The surface this antibody covers runs across a few short helical stretches and the loops between them, a mixed patch of acidic side chains, arginines, small alanines and one exposed methionine. It belongs to thiosulfate sulfurtransferase like domain containing 1 from Leporidae, the family of rabbits and hares. Both antibody chains reach it, and the substitutions below are tried on them in turn, each trial starting from the best design at that point, called the template. Structures and outcomes alike are computed from predicted models of the interface; none is measured.

Target: MAGGARAPSSAPTVSLPELRSLLAAGRARLFDVRSREEAAAGTIPGALNIPVSELESALQMEPAAFQARYSAQKPTLEEENLVFFCQMGRRGSQAAQLARKLGYTGARNYAGAYREWLEQQG

Starting antibody, heavy and light chains: VH: QVQLQESGPGLVKPSETLSLTCAVSGHSIGSGDFWGWIRQPPGRGLEWIGSIYHLGISSTNPSLKSRATISVDTSKNQFSLKLNSVTAADTAVYYCARINRAYRNLDYWGQGTLVTVSS VL: DIQLTQSPSFLSASVGDRVTIICRASQGIDFDIAWYQQKPGKAPKLLIYAADKLQSGVPSRFSGSGSGTEFTLTISSLQPEDFATYYCQQHLDLRITFGQGTKVEIK

Predicted starting complex, target first:
């Protein structure tokens, strides 16, 4: 039987219209997983920059250490609408998958990414 | 339309500083795009030297990081390259280019200027 | 840093041939590949960005594809003006790397 269980595919995504709705309602936490240099040249308003290379360590920190490191409250496992993005989509997908593996079942990838945000926002 | 033009000395002596300026017209250097320097030794491939954002955030090729400085002058709509302690290996055509903000491709290039390092 | 390796480095082809150039990345990248054409004595010219998007003014015989670690540039029917050197380029983390180039010459 060749049709056994297959590996999980990419993380769930959020579209730009849905992301805009969530942000307007204050219902999403947004994570920019690009490098610090990329984020310093501009990001989506309200995003917290945690480069994908350190995301696993960041999500495994004690809440007080996270607050000290990132000047923001560490997300809880129960939070909905933890949205990750990068420049083009791949790092954001990687980040959302990693977060979900660590128990953050509300993690999703903004697959349109910063390149789409820039195109639609001008 | 966006135009970029390199300027600077075409001949530099070994151990001295190579200094080039790129003048940008038809587009504001403060637009949110990145501005890059690329070089090409004669008969060889393209090598990225570094890029700069108008607020001074820069990224530089690790092989050149100790010697290369990129700067921007928004009031003149120009950005510049200084490369210290040059040798014959630094002889190349030097290009400046705009790096598109969204897709990070190099969509506009200067014509290039040959810089020869020779005694 | 991400290394880009093009294959072949050199090819000889005739007008009308279908030409395929491969760019391989040393690690996974998104569709963060651009392709450039360079003729002797001239600056490179952007052909393809985001792996498969055609730059304005570029003939439709040029196309790009790929994701992850392997990307291709295809010229469906080679024209006399297409004899040039072609470069791929990536930009992850604001660090730009070019492939070593593929020189396309007339057979």
């Amino acid at each position: 039987m060749a049709g056994g269980a297959r590996a999980p595919s990419s993380a769930p995504t959020v579209s730009l219209p849905e992301l805009r709705s969530l942000l307007a309602a204050g219902r999403a936490r947004l994570f920019d997983v690009r490098s610090r240099e990329e984020a310093a040249a501009g990001t989506i308003p309200g995003a917290l920059n945690i480069p994908v290379s350190e995301l696993e360590s960041a999500l495994q920190m004690e809440p007080a250490a996270f607050q000290a490191r990132y000047s923001a409250q560490k997300p809880t496992l129960e939070e909905e609408n933890l949205v990750f993005f990068c420049q083009m989509g791949r790092r954001g997908s990687q980040a959302a998958q990693l977060a979900r593996k660590l128990g953050y079942t509300g993690a999703r990838n903004y697959a349109g990414a910063y390149r789409e945000w820039l195109e639609q926002q001008g | 339309q966006v135009q970029l033009q390199e300027s600077g000395p075409g001949l530099v002596k070994p151990s001295e500083t190579l200094s080039l300026t790129c003048a940008v017209s038809g587009h504001s250097i403060g637009s949110g795009d990145f501005w890059g320097w690329i070089r090409q030794p004669p008969g060889r491939g393209l090598e990225w030297i570094g890029s700069i954002y108008h607020l001074g955030i820069s990224s530089t090729n690790p092989s050149l990081k100790s010697r290369a400085t990129i700067s921007v002058d928004t009031s003149k709509n120009q950005f510049s390259l200084k490369l210290n302690s040059v040798t014959a290996a630094d002889t190349a055509v030097y290009y400046c280019a705009r790096i598109n903000r969204a897709y990070r491709n190099l969509d506009y290039w200067g014509q290039g200027t040959l810089v020869t390092v020779s005694s | 840093d991400i290394q880009l390796t093009q294959s072949p480095s050199f090819l000889s082809a005739s007008v009308g041939d279908r030409v395929t150039i491969i760019c391989r990345a040393s690690q996974g990248i998104d569709f963060d590949i651009a392709w450039y054409q360079q003729k002797p004595g001239k600056a490179p010219k952007l052909l393809i960005y985001a792996a498969d998007k055609l730059q304005s003014g570029v003939p439709s015989r040029f196309s790009g594809s790929g994701s992850g670690t392997e990307f291709t540039l295809t010229i469906s029917s080679l024209q006399p003006e297409d004899f040039a050197t072609y470069y791929c380029q990536q930009h992850l983390d604001l660090r730009i790397t070019f492939g070593q180039g593929t020189k396309v010459e007339i057979k």

Residues are numbered sequentially along each chain. In the starting model, heavy Y53 and I57 sit over target A40 and A41. Heavy Y103 packs on target M88, R115 and E119 and hydrogen-bonds to E119, while heavy R104 forms a salt bridge with target E38. On the light side, D30, F31 and D32 gather around target M88, D93 pairs with target R91, and L94 packs on target E37 and E38.

Trial 1 combines heavy Y53→K and I57→V, both in CDR-H2, with light A50→N in CDR-L2. Together they are computed to be strongly unfavorable, and the template is unchanged. In the template, heavy Y53 packs on target A41 and its side chain hydrogen-bonds to that residue's backbone, heavy I57 packs on target A40, and light A50 only grazes target M88. The variant's complex is not predicted reliably, so its new contacts cannot be read. One possible reason is that a charged lysine suits the small, nonpolar alanines less well than tyrosine does.

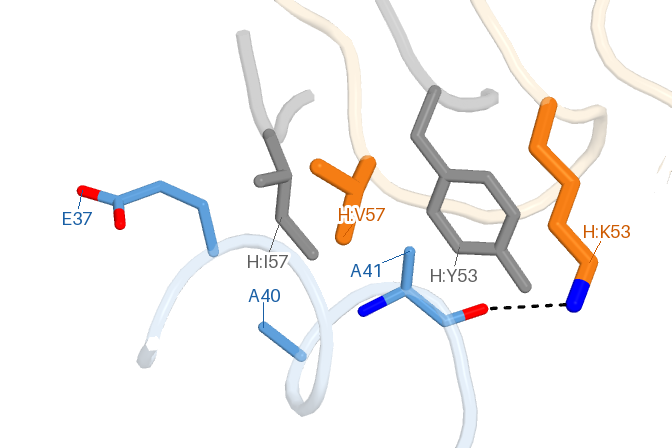
Close-up of heavy Y53→K and I57→V near target E37, A40 and A41, with the old side chains gray, the new ones orange and the target's residues blue. Only one of the repeated predictions is pictured each time, with dashes for its possible hydrogen bonds; the discussion ignores those that don't recur across predictions.

Trial 2 brings heavy H54→N in CDR-H2, heavy R104→Y in CDR-H3 and light L92→E in CDR-L3. Predicted binding is reduced, so the template stays. Heavy N54 gains a hydrogen bond to the backbone of target A40, and light E92 forms a salt bridge with target R90 where leucine had packed on R91. Against that, heavy Y104 keeps its packing on target Q87 but has no salt bridge with E38, and heavy Y53 loses its contacts with A41. The lost charge pairing may contribute, though the three substitutions cannot be separated.

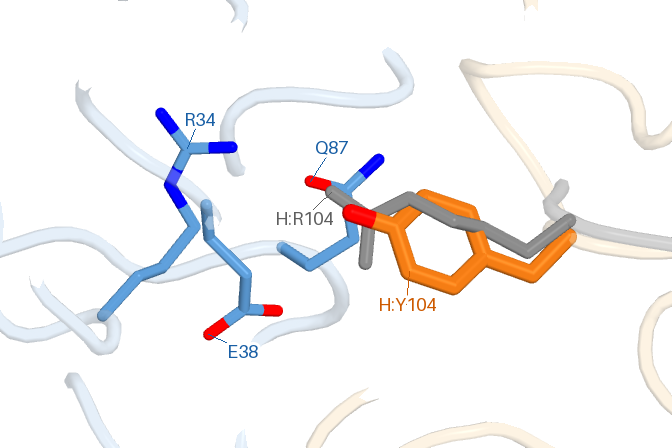
Close-up of heavy R104→Y near target R34, E38 and Q87.

Trial 3 changes three neighbors in CDR-L1: light D30→G, F31→Y and D32→I. The set is expected to hurt badly and is dropped. In the template all three pack on target M88; D30 also packs on target R90 and hydrogen-bonds to its backbone, and F31 reaches R115. The variant has no dependable placement on the target. Glycine has no side chain to replace the aspartate's polar contacts, which may be part of the cause.

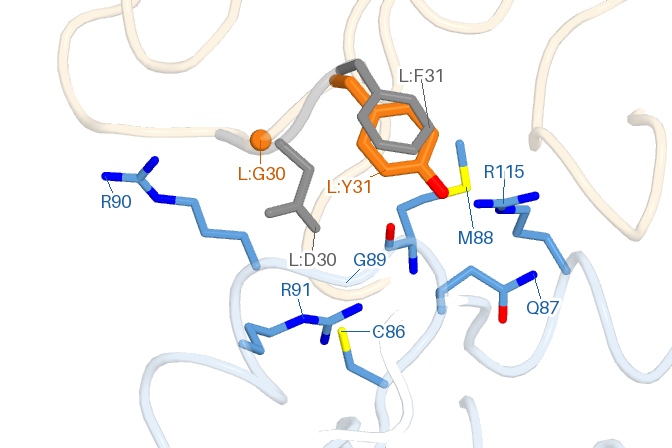
Close-up of light D30→G and F31→Y, laid onto the earlier design's pose, near target C86, Q87, M88, G89, R90, R91 and R115.

Trial 4 makes two substitutions in CDR-H3, heavy R101→Y and Y103→D. The pair is predicted to bind much more weakly, and the template holds. Heavy R101 had packed on target L118 and made a backbone hydrogen bond to Q87; heavy Y103 had packed on M88, R115 and E119 while hydrogen-bonding to E119. The new complex cannot be modelled with confidence. An aspartate at 103 would bring negative charge towards target E119 and give up the aromatic ring, a plausible reason for the drop.

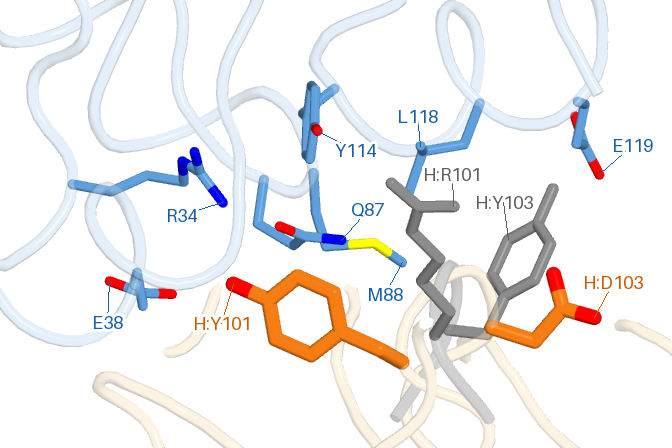
Close-up of heavy R101→Y and Y103→D, laid onto the earlier design's pose, near target R34, E38, Q87, M88, Y114, L118 and E119.

Trial 5 returns to the light chain with F31→G and D32→T in CDR-L1 and D93→N in CDR-L3. The combination is computed to be favorable, and all three substitutions enter the template. Light G31 now only brushes target M88, while T32 still packs on it. N93 gives up the salt bridge with target R91, but light D30 forms one with R91 instead, though it no longer packs on R90. Removing the negative charge at 93 also takes away a like charge close to target E38, which may help; which substitution matters most is unknown.

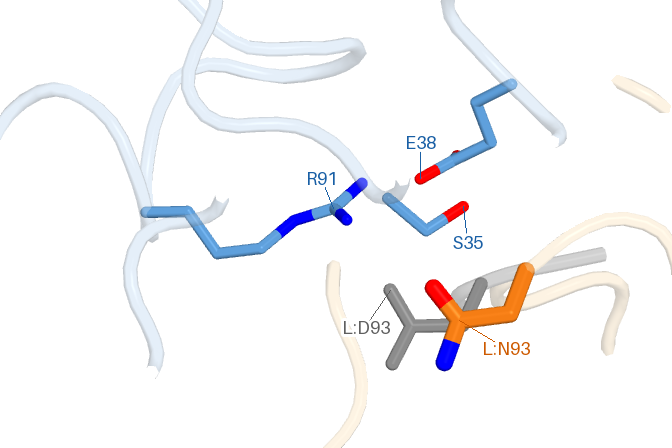
Close-up of light D93→N near target S35, E38 and R91.

Trial 6 tests heavy I57→T in CDR-H2 with heavy R101→Q and A102→S in CDR-H3. Predicted binding is reduced, and the template is kept. Heavy T57 loses the packing on target A40. Heavy Q101 still packs on L118 and picks up hydrogen bonds at A41 and Q87, but not the one R101 had made to the backbone of G122. Heavy S102 retains its backbone hydrogen bond to Q87 yet no longer packs on R115 and L118. Less nonpolar contact at 57 and 102 is a likely contributor.

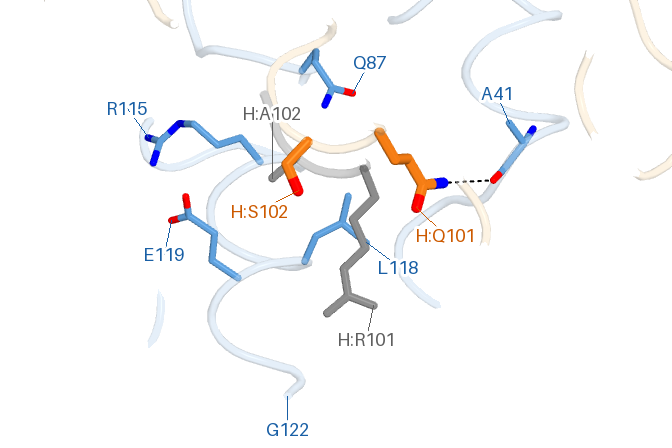
Close-up of heavy R101→Q and A102→S near target A41, Q87, R115, L118, E119 and G122.

Trial 7 again pairs heavy H54→N with heavy R104→Y, this time alongside light N93→D, which restores the starting residue. This too is computed to be unfavorable, and nothing is carried forward. Heavy N54 makes only slight contact with target A40 and A41. Heavy Y104 keeps its hydrogen bond and packing at Q87 but loses the salt bridge with E38. Light D93 packs on target S35 and again lies close to E38, where the two negative charges should repel, a possible part of the loss.

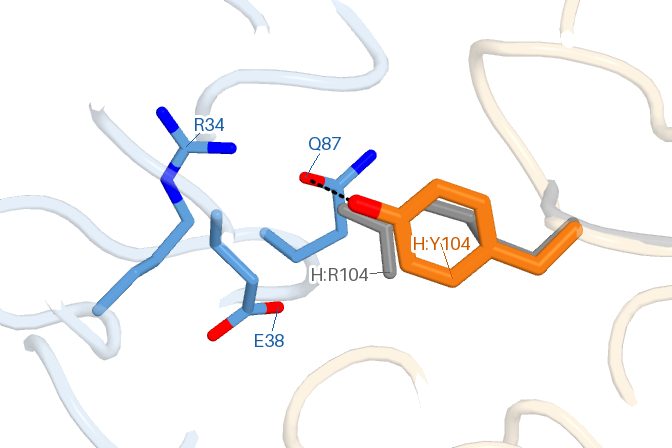
Close-up of heavy R104→Y near target R34, E38 and Q87.

Trial 8 places heavy H54→F and I57→L in CDR-H2 and heavy Y103→L in CDR-H3. The result is predicted to be far weaker binding, and the template does not move. Heavy F54 gains packing on target A41, whereas L57 has only a slight touch on A40. Heavy L103 packs on R115 alone, without M88, E119 or the hydrogen bond to E119. Leucine can offer neither an aromatic ring nor a hydroxyl, so the loss at 103 may outweigh the gain at 54.

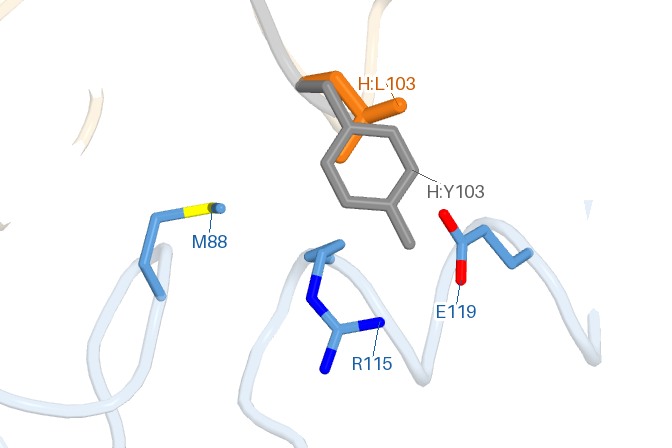
Close-up of heavy Y103→L near target M88, R115 and E119.

Trial 9 alters light I29→M and D30→T in CDR-L1 and light L94→F in CDR-L3. These are expected to hurt severely, and the template remains. Before the change, light D30 packs on target M88 and pairs with R91, L94 packs on E37 and E38, and I29 lies at the edge of R90. Afterwards the model gives no trustworthy arrangement. Threonine is uncharged and cannot replace the aspartate's salt bridge, which may matter here.

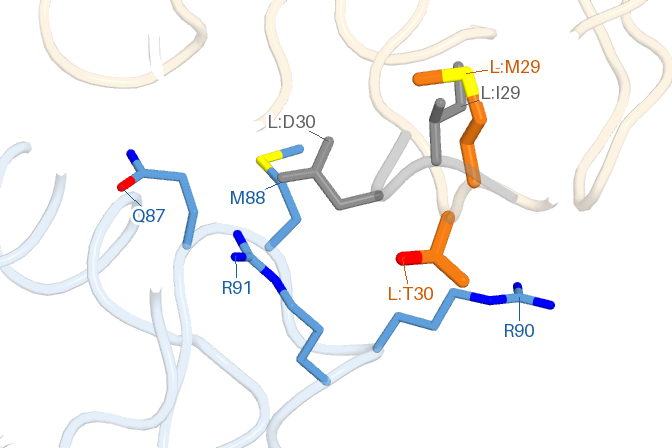
Close-up of light I29→M and D30→T, laid onto the earlier design's pose, near target Q87, M88, R90 and R91.

Trial 10 joins heavy R104→Y to light I29→T and L94→F. Predicted binding is essentially unchanged, which is not enough to replace the template. Heavy Y104 now hydrogen-bonds to and packs on both target E38 and Q87, trading the salt bridge for other contacts. Light F94 packs on E37 but no longer on E38, and T29 still just grazes R90. Heavy I57 gains E37 as heavy A102 loses L118. These gains and losses may simply offset one another.

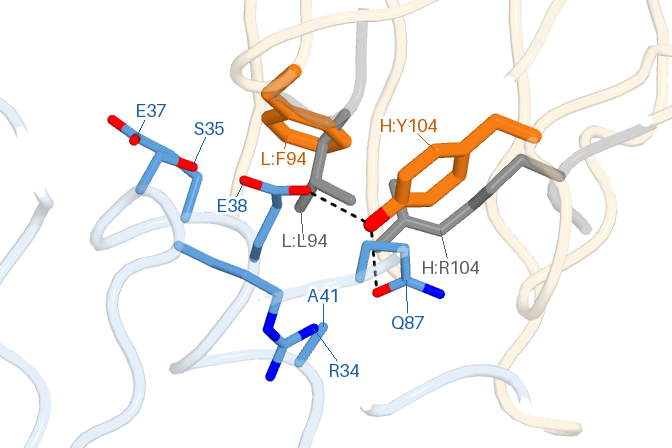
Close-up of heavy R104→Y and light L94→F near target R34, S35, E37, E38, A41 and Q87.

Trial 11 takes up heavy H54→N and light L92→E without any change at heavy 104. The pair is predicted to bind more tightly, and both substitutions join the template. Heavy N54, like the histidine before it, only skims target A41. Light E92 forms a salt bridge with target R91, where leucine had made a slight contact, and light D30 gains a hydrogen bond to the backbone of G89 and packing on R90. A negative side chain facing arginines is a sensible match, although the pair was not split.

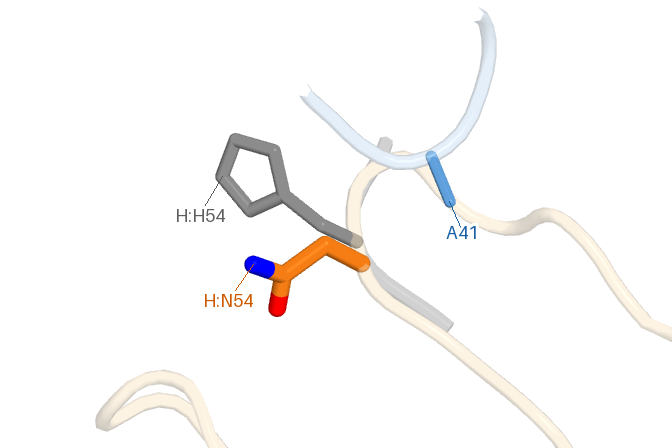
Close-up of heavy H54→N near target A41.

Trial 12 introduces light G31→S and T32→P in CDR-L1 with light L94→Y in CDR-L3. Predicted binding is much reduced, and the template is retained. Light G31 and T32 had touched target M88 only lightly, while L94 packed on E37 and E38. No reliable pose emerges for the variant, so the contacts do not explain the result. Proline restricts the backbone, and a disturbed CDR-L1 is one possibility.

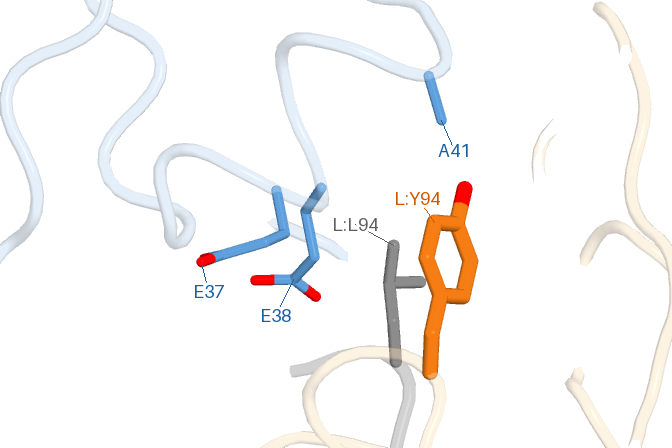
Close-up of light L94→Y near target E37, E38 and A41.

Trial 13 pairs heavy L55→F in CDR-H2 with light I29→V and L94→V. It is computed to be unfavorable, so the template stands. The substituted positions barely change: heavy 55 has no steady contact either way, light V29 still grazes target R90, and V94 still packs on E37 and E38. Elsewhere, heavy Y53 gains packing on A41, heavy R104 loses packing on E38, and light D30 loses its hydrogen bond to G89. These mixed shifts do not clearly account for the drop.

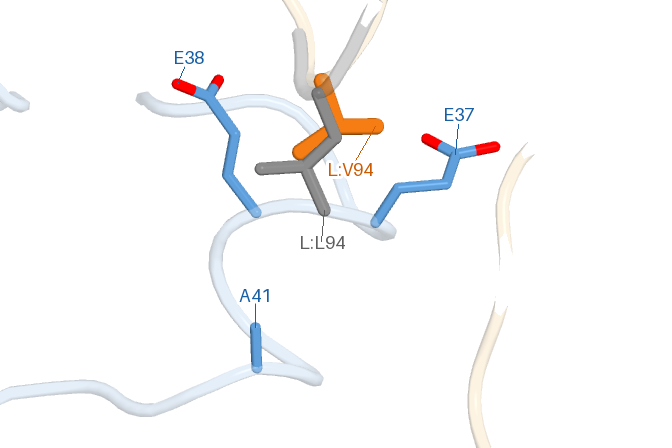
Close-up of light L94→V near target E37, E38 and A41.

Trial 14 combines heavy A102→W and R104→L in CDR-H3 with light D30→V in CDR-L1. The combination is expected to hurt a great deal and is left behind. Heavy A102 had fitted against target R115 and L118, R104 had paired with E38, and light D30 had paired with R91 while hydrogen-bonding to the backbones of M88, G89 and R90. The variant cannot be docked onto the target with confidence. Tryptophan's bulk in place of alanine and the loss of the aspartate's charge are both possible causes.

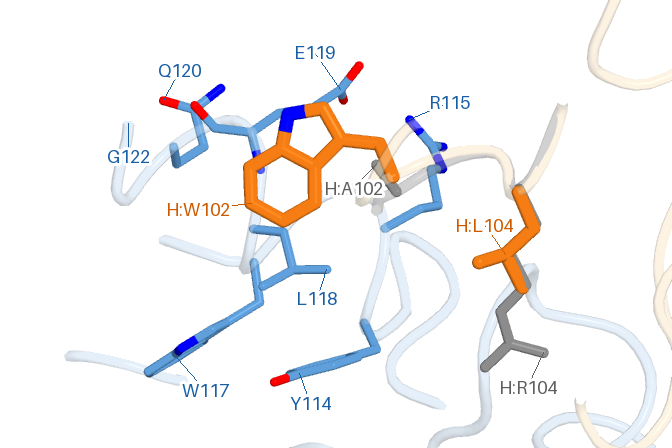
Close-up of heavy A102→W and R104→L, laid onto the earlier design's pose, near target Y114, R115, W117, L118, E119, Q120 and G122.

Trial 15 carries heavy G32→R and F34→H in CDR-H1 together with heavy R104→L. Predicted binding is improved, and all three substitutions pass into the template. Heavy R32 gains a side-chain hydrogen bond to the backbone of target G122, while H34, like F34 before it, has no steady contact. Heavy L104 packs on Q87 but gives up the salt bridge with E38. It also removes a positive charge close to target R34 and R91, which may offset that loss. Heavy N54 now hydrogen-bonds to the backbone of A41, and I57 packs there too.

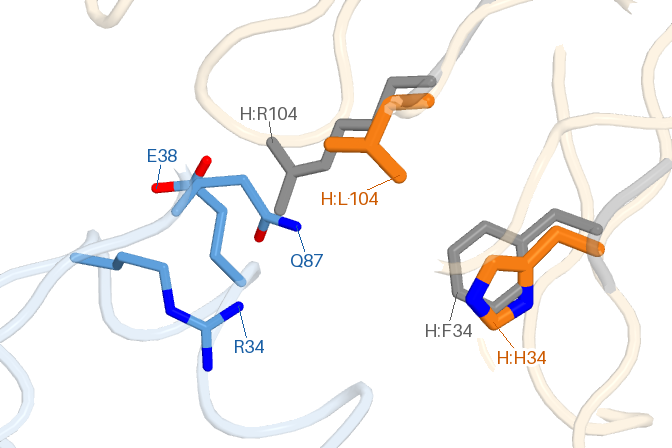
Close-up of heavy F34→H and R104→L near target R34, E38 and Q87.

Trial 16 substitutes heavy Y53→Q in CDR-H2 and heavy A102→G and Y103→W in CDR-H3. The trio is predicted to bind far more weakly, and the template is untouched. Heavy Q53 makes the same slight contact with target A41 as tyrosine did. Heavy G102 keeps its backbone hydrogen bond to Q87 but not the packing on R115 and L118. Heavy W103 still packs on M88 and R115 yet loses E119 and its hydrogen bond. Bulk alone apparently does not replace tyrosine's mix of ring and hydroxyl.

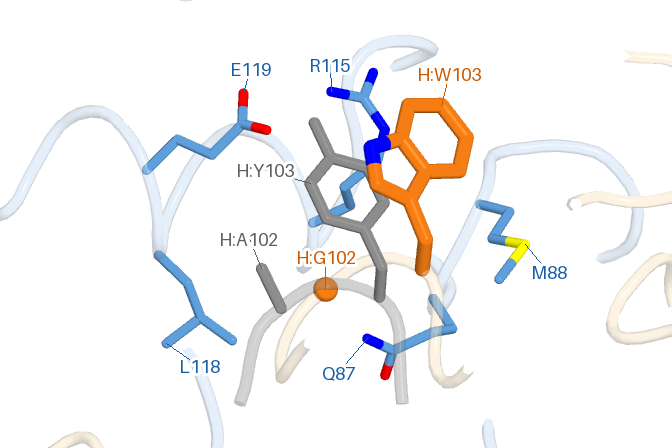
Close-up of heavy A102→G and Y103→W near target Q87, M88, R115, L118 and E119.

The best design overall is the one formed in trial 15, and it is predicted to bind much more tightly than the starting antibody. It carries heavy G32→R, F34→H, H54→N and R104→L, and light F31→G, D32→T, L92→E and D93→N.

Final antibody, heavy and light chains: VH: QVQLQESGPGLVKPSETLSLTCAVSGHSIGSRDHWGWIRQPPGRGLEWIGSIYNLGISSTNPSLKSRATISVDTSKNQFSLKLNSVTAADTAVYYCARINRAYLNLDYWGQGTLVTVSS VL: DIQLTQSPSFLSASVGDRVTIICRASQGIDGTIAWYQQKPGKAPKLLIYAADKLQSGVPSRFSGSGSGTEFTLTISSLQPEDFATYYCQQHENLRITFGQGTKVEIK

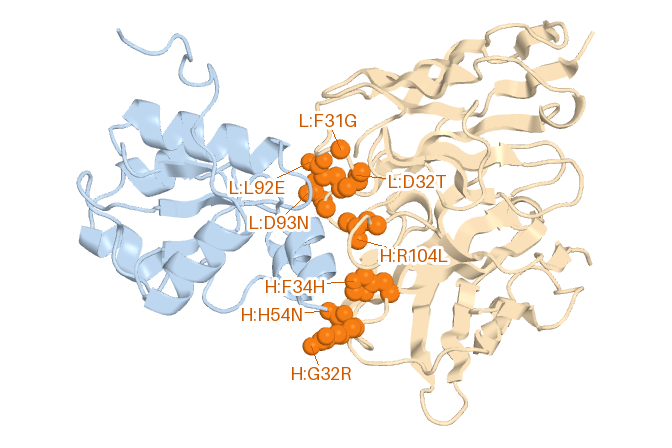
The whole final complex, with the target pale blue, the antibody pale orange and the side chains that differ from the start shown as orange spheres.

The predictions favor a binder that answers this target's charges while keeping a compact, partly nonpolar core. Light D30 looks central: it pairs with target R91 and hydrogen-bonds to the backbones of Q87, M88, G89 and R90, and every trial that replaces it fares far worse, though always alongside other substitutions. Light E92 adds a second acid near R91; it appears in both a weaker and a stronger combination, so its benefit depends on context. At light 93, asparagine seems preferable to an aspartate close to target E38.

In CDR-H3, heavy Y103 supplies both an aromatic surface for M88 and R115 and a hydrogen bond to E119; aspartate, leucine and tryptophan all appear in much weaker combinations. Heavy A102 fits beside R115 and L118, and serine, glycine and tryptophan there all accompany losses, so a small nonpolar residue is the safer choice. Heavy 104 is more tolerant: tyrosine gives weaker or equal results, while leucine appears in both the final design and a failed combination. The salt bridge with E38 therefore seems dispensable.

Around target A40 and A41, the predictions favor keeping heavy Y53 and I57, with asparagine at 54 as a compatible neighbor. Heavy R32 offers a useful reach to G122, though its own effect was never isolated. Light L94 is best left as leucine, since none of its replacements brings a gain. The main things to avoid are losing the acid at light 30, placing negative charge near E38 or E119, and changing the size of heavy 102. Because most substitutions were tried in groups, these remain leads to test one at a time, not settled rules.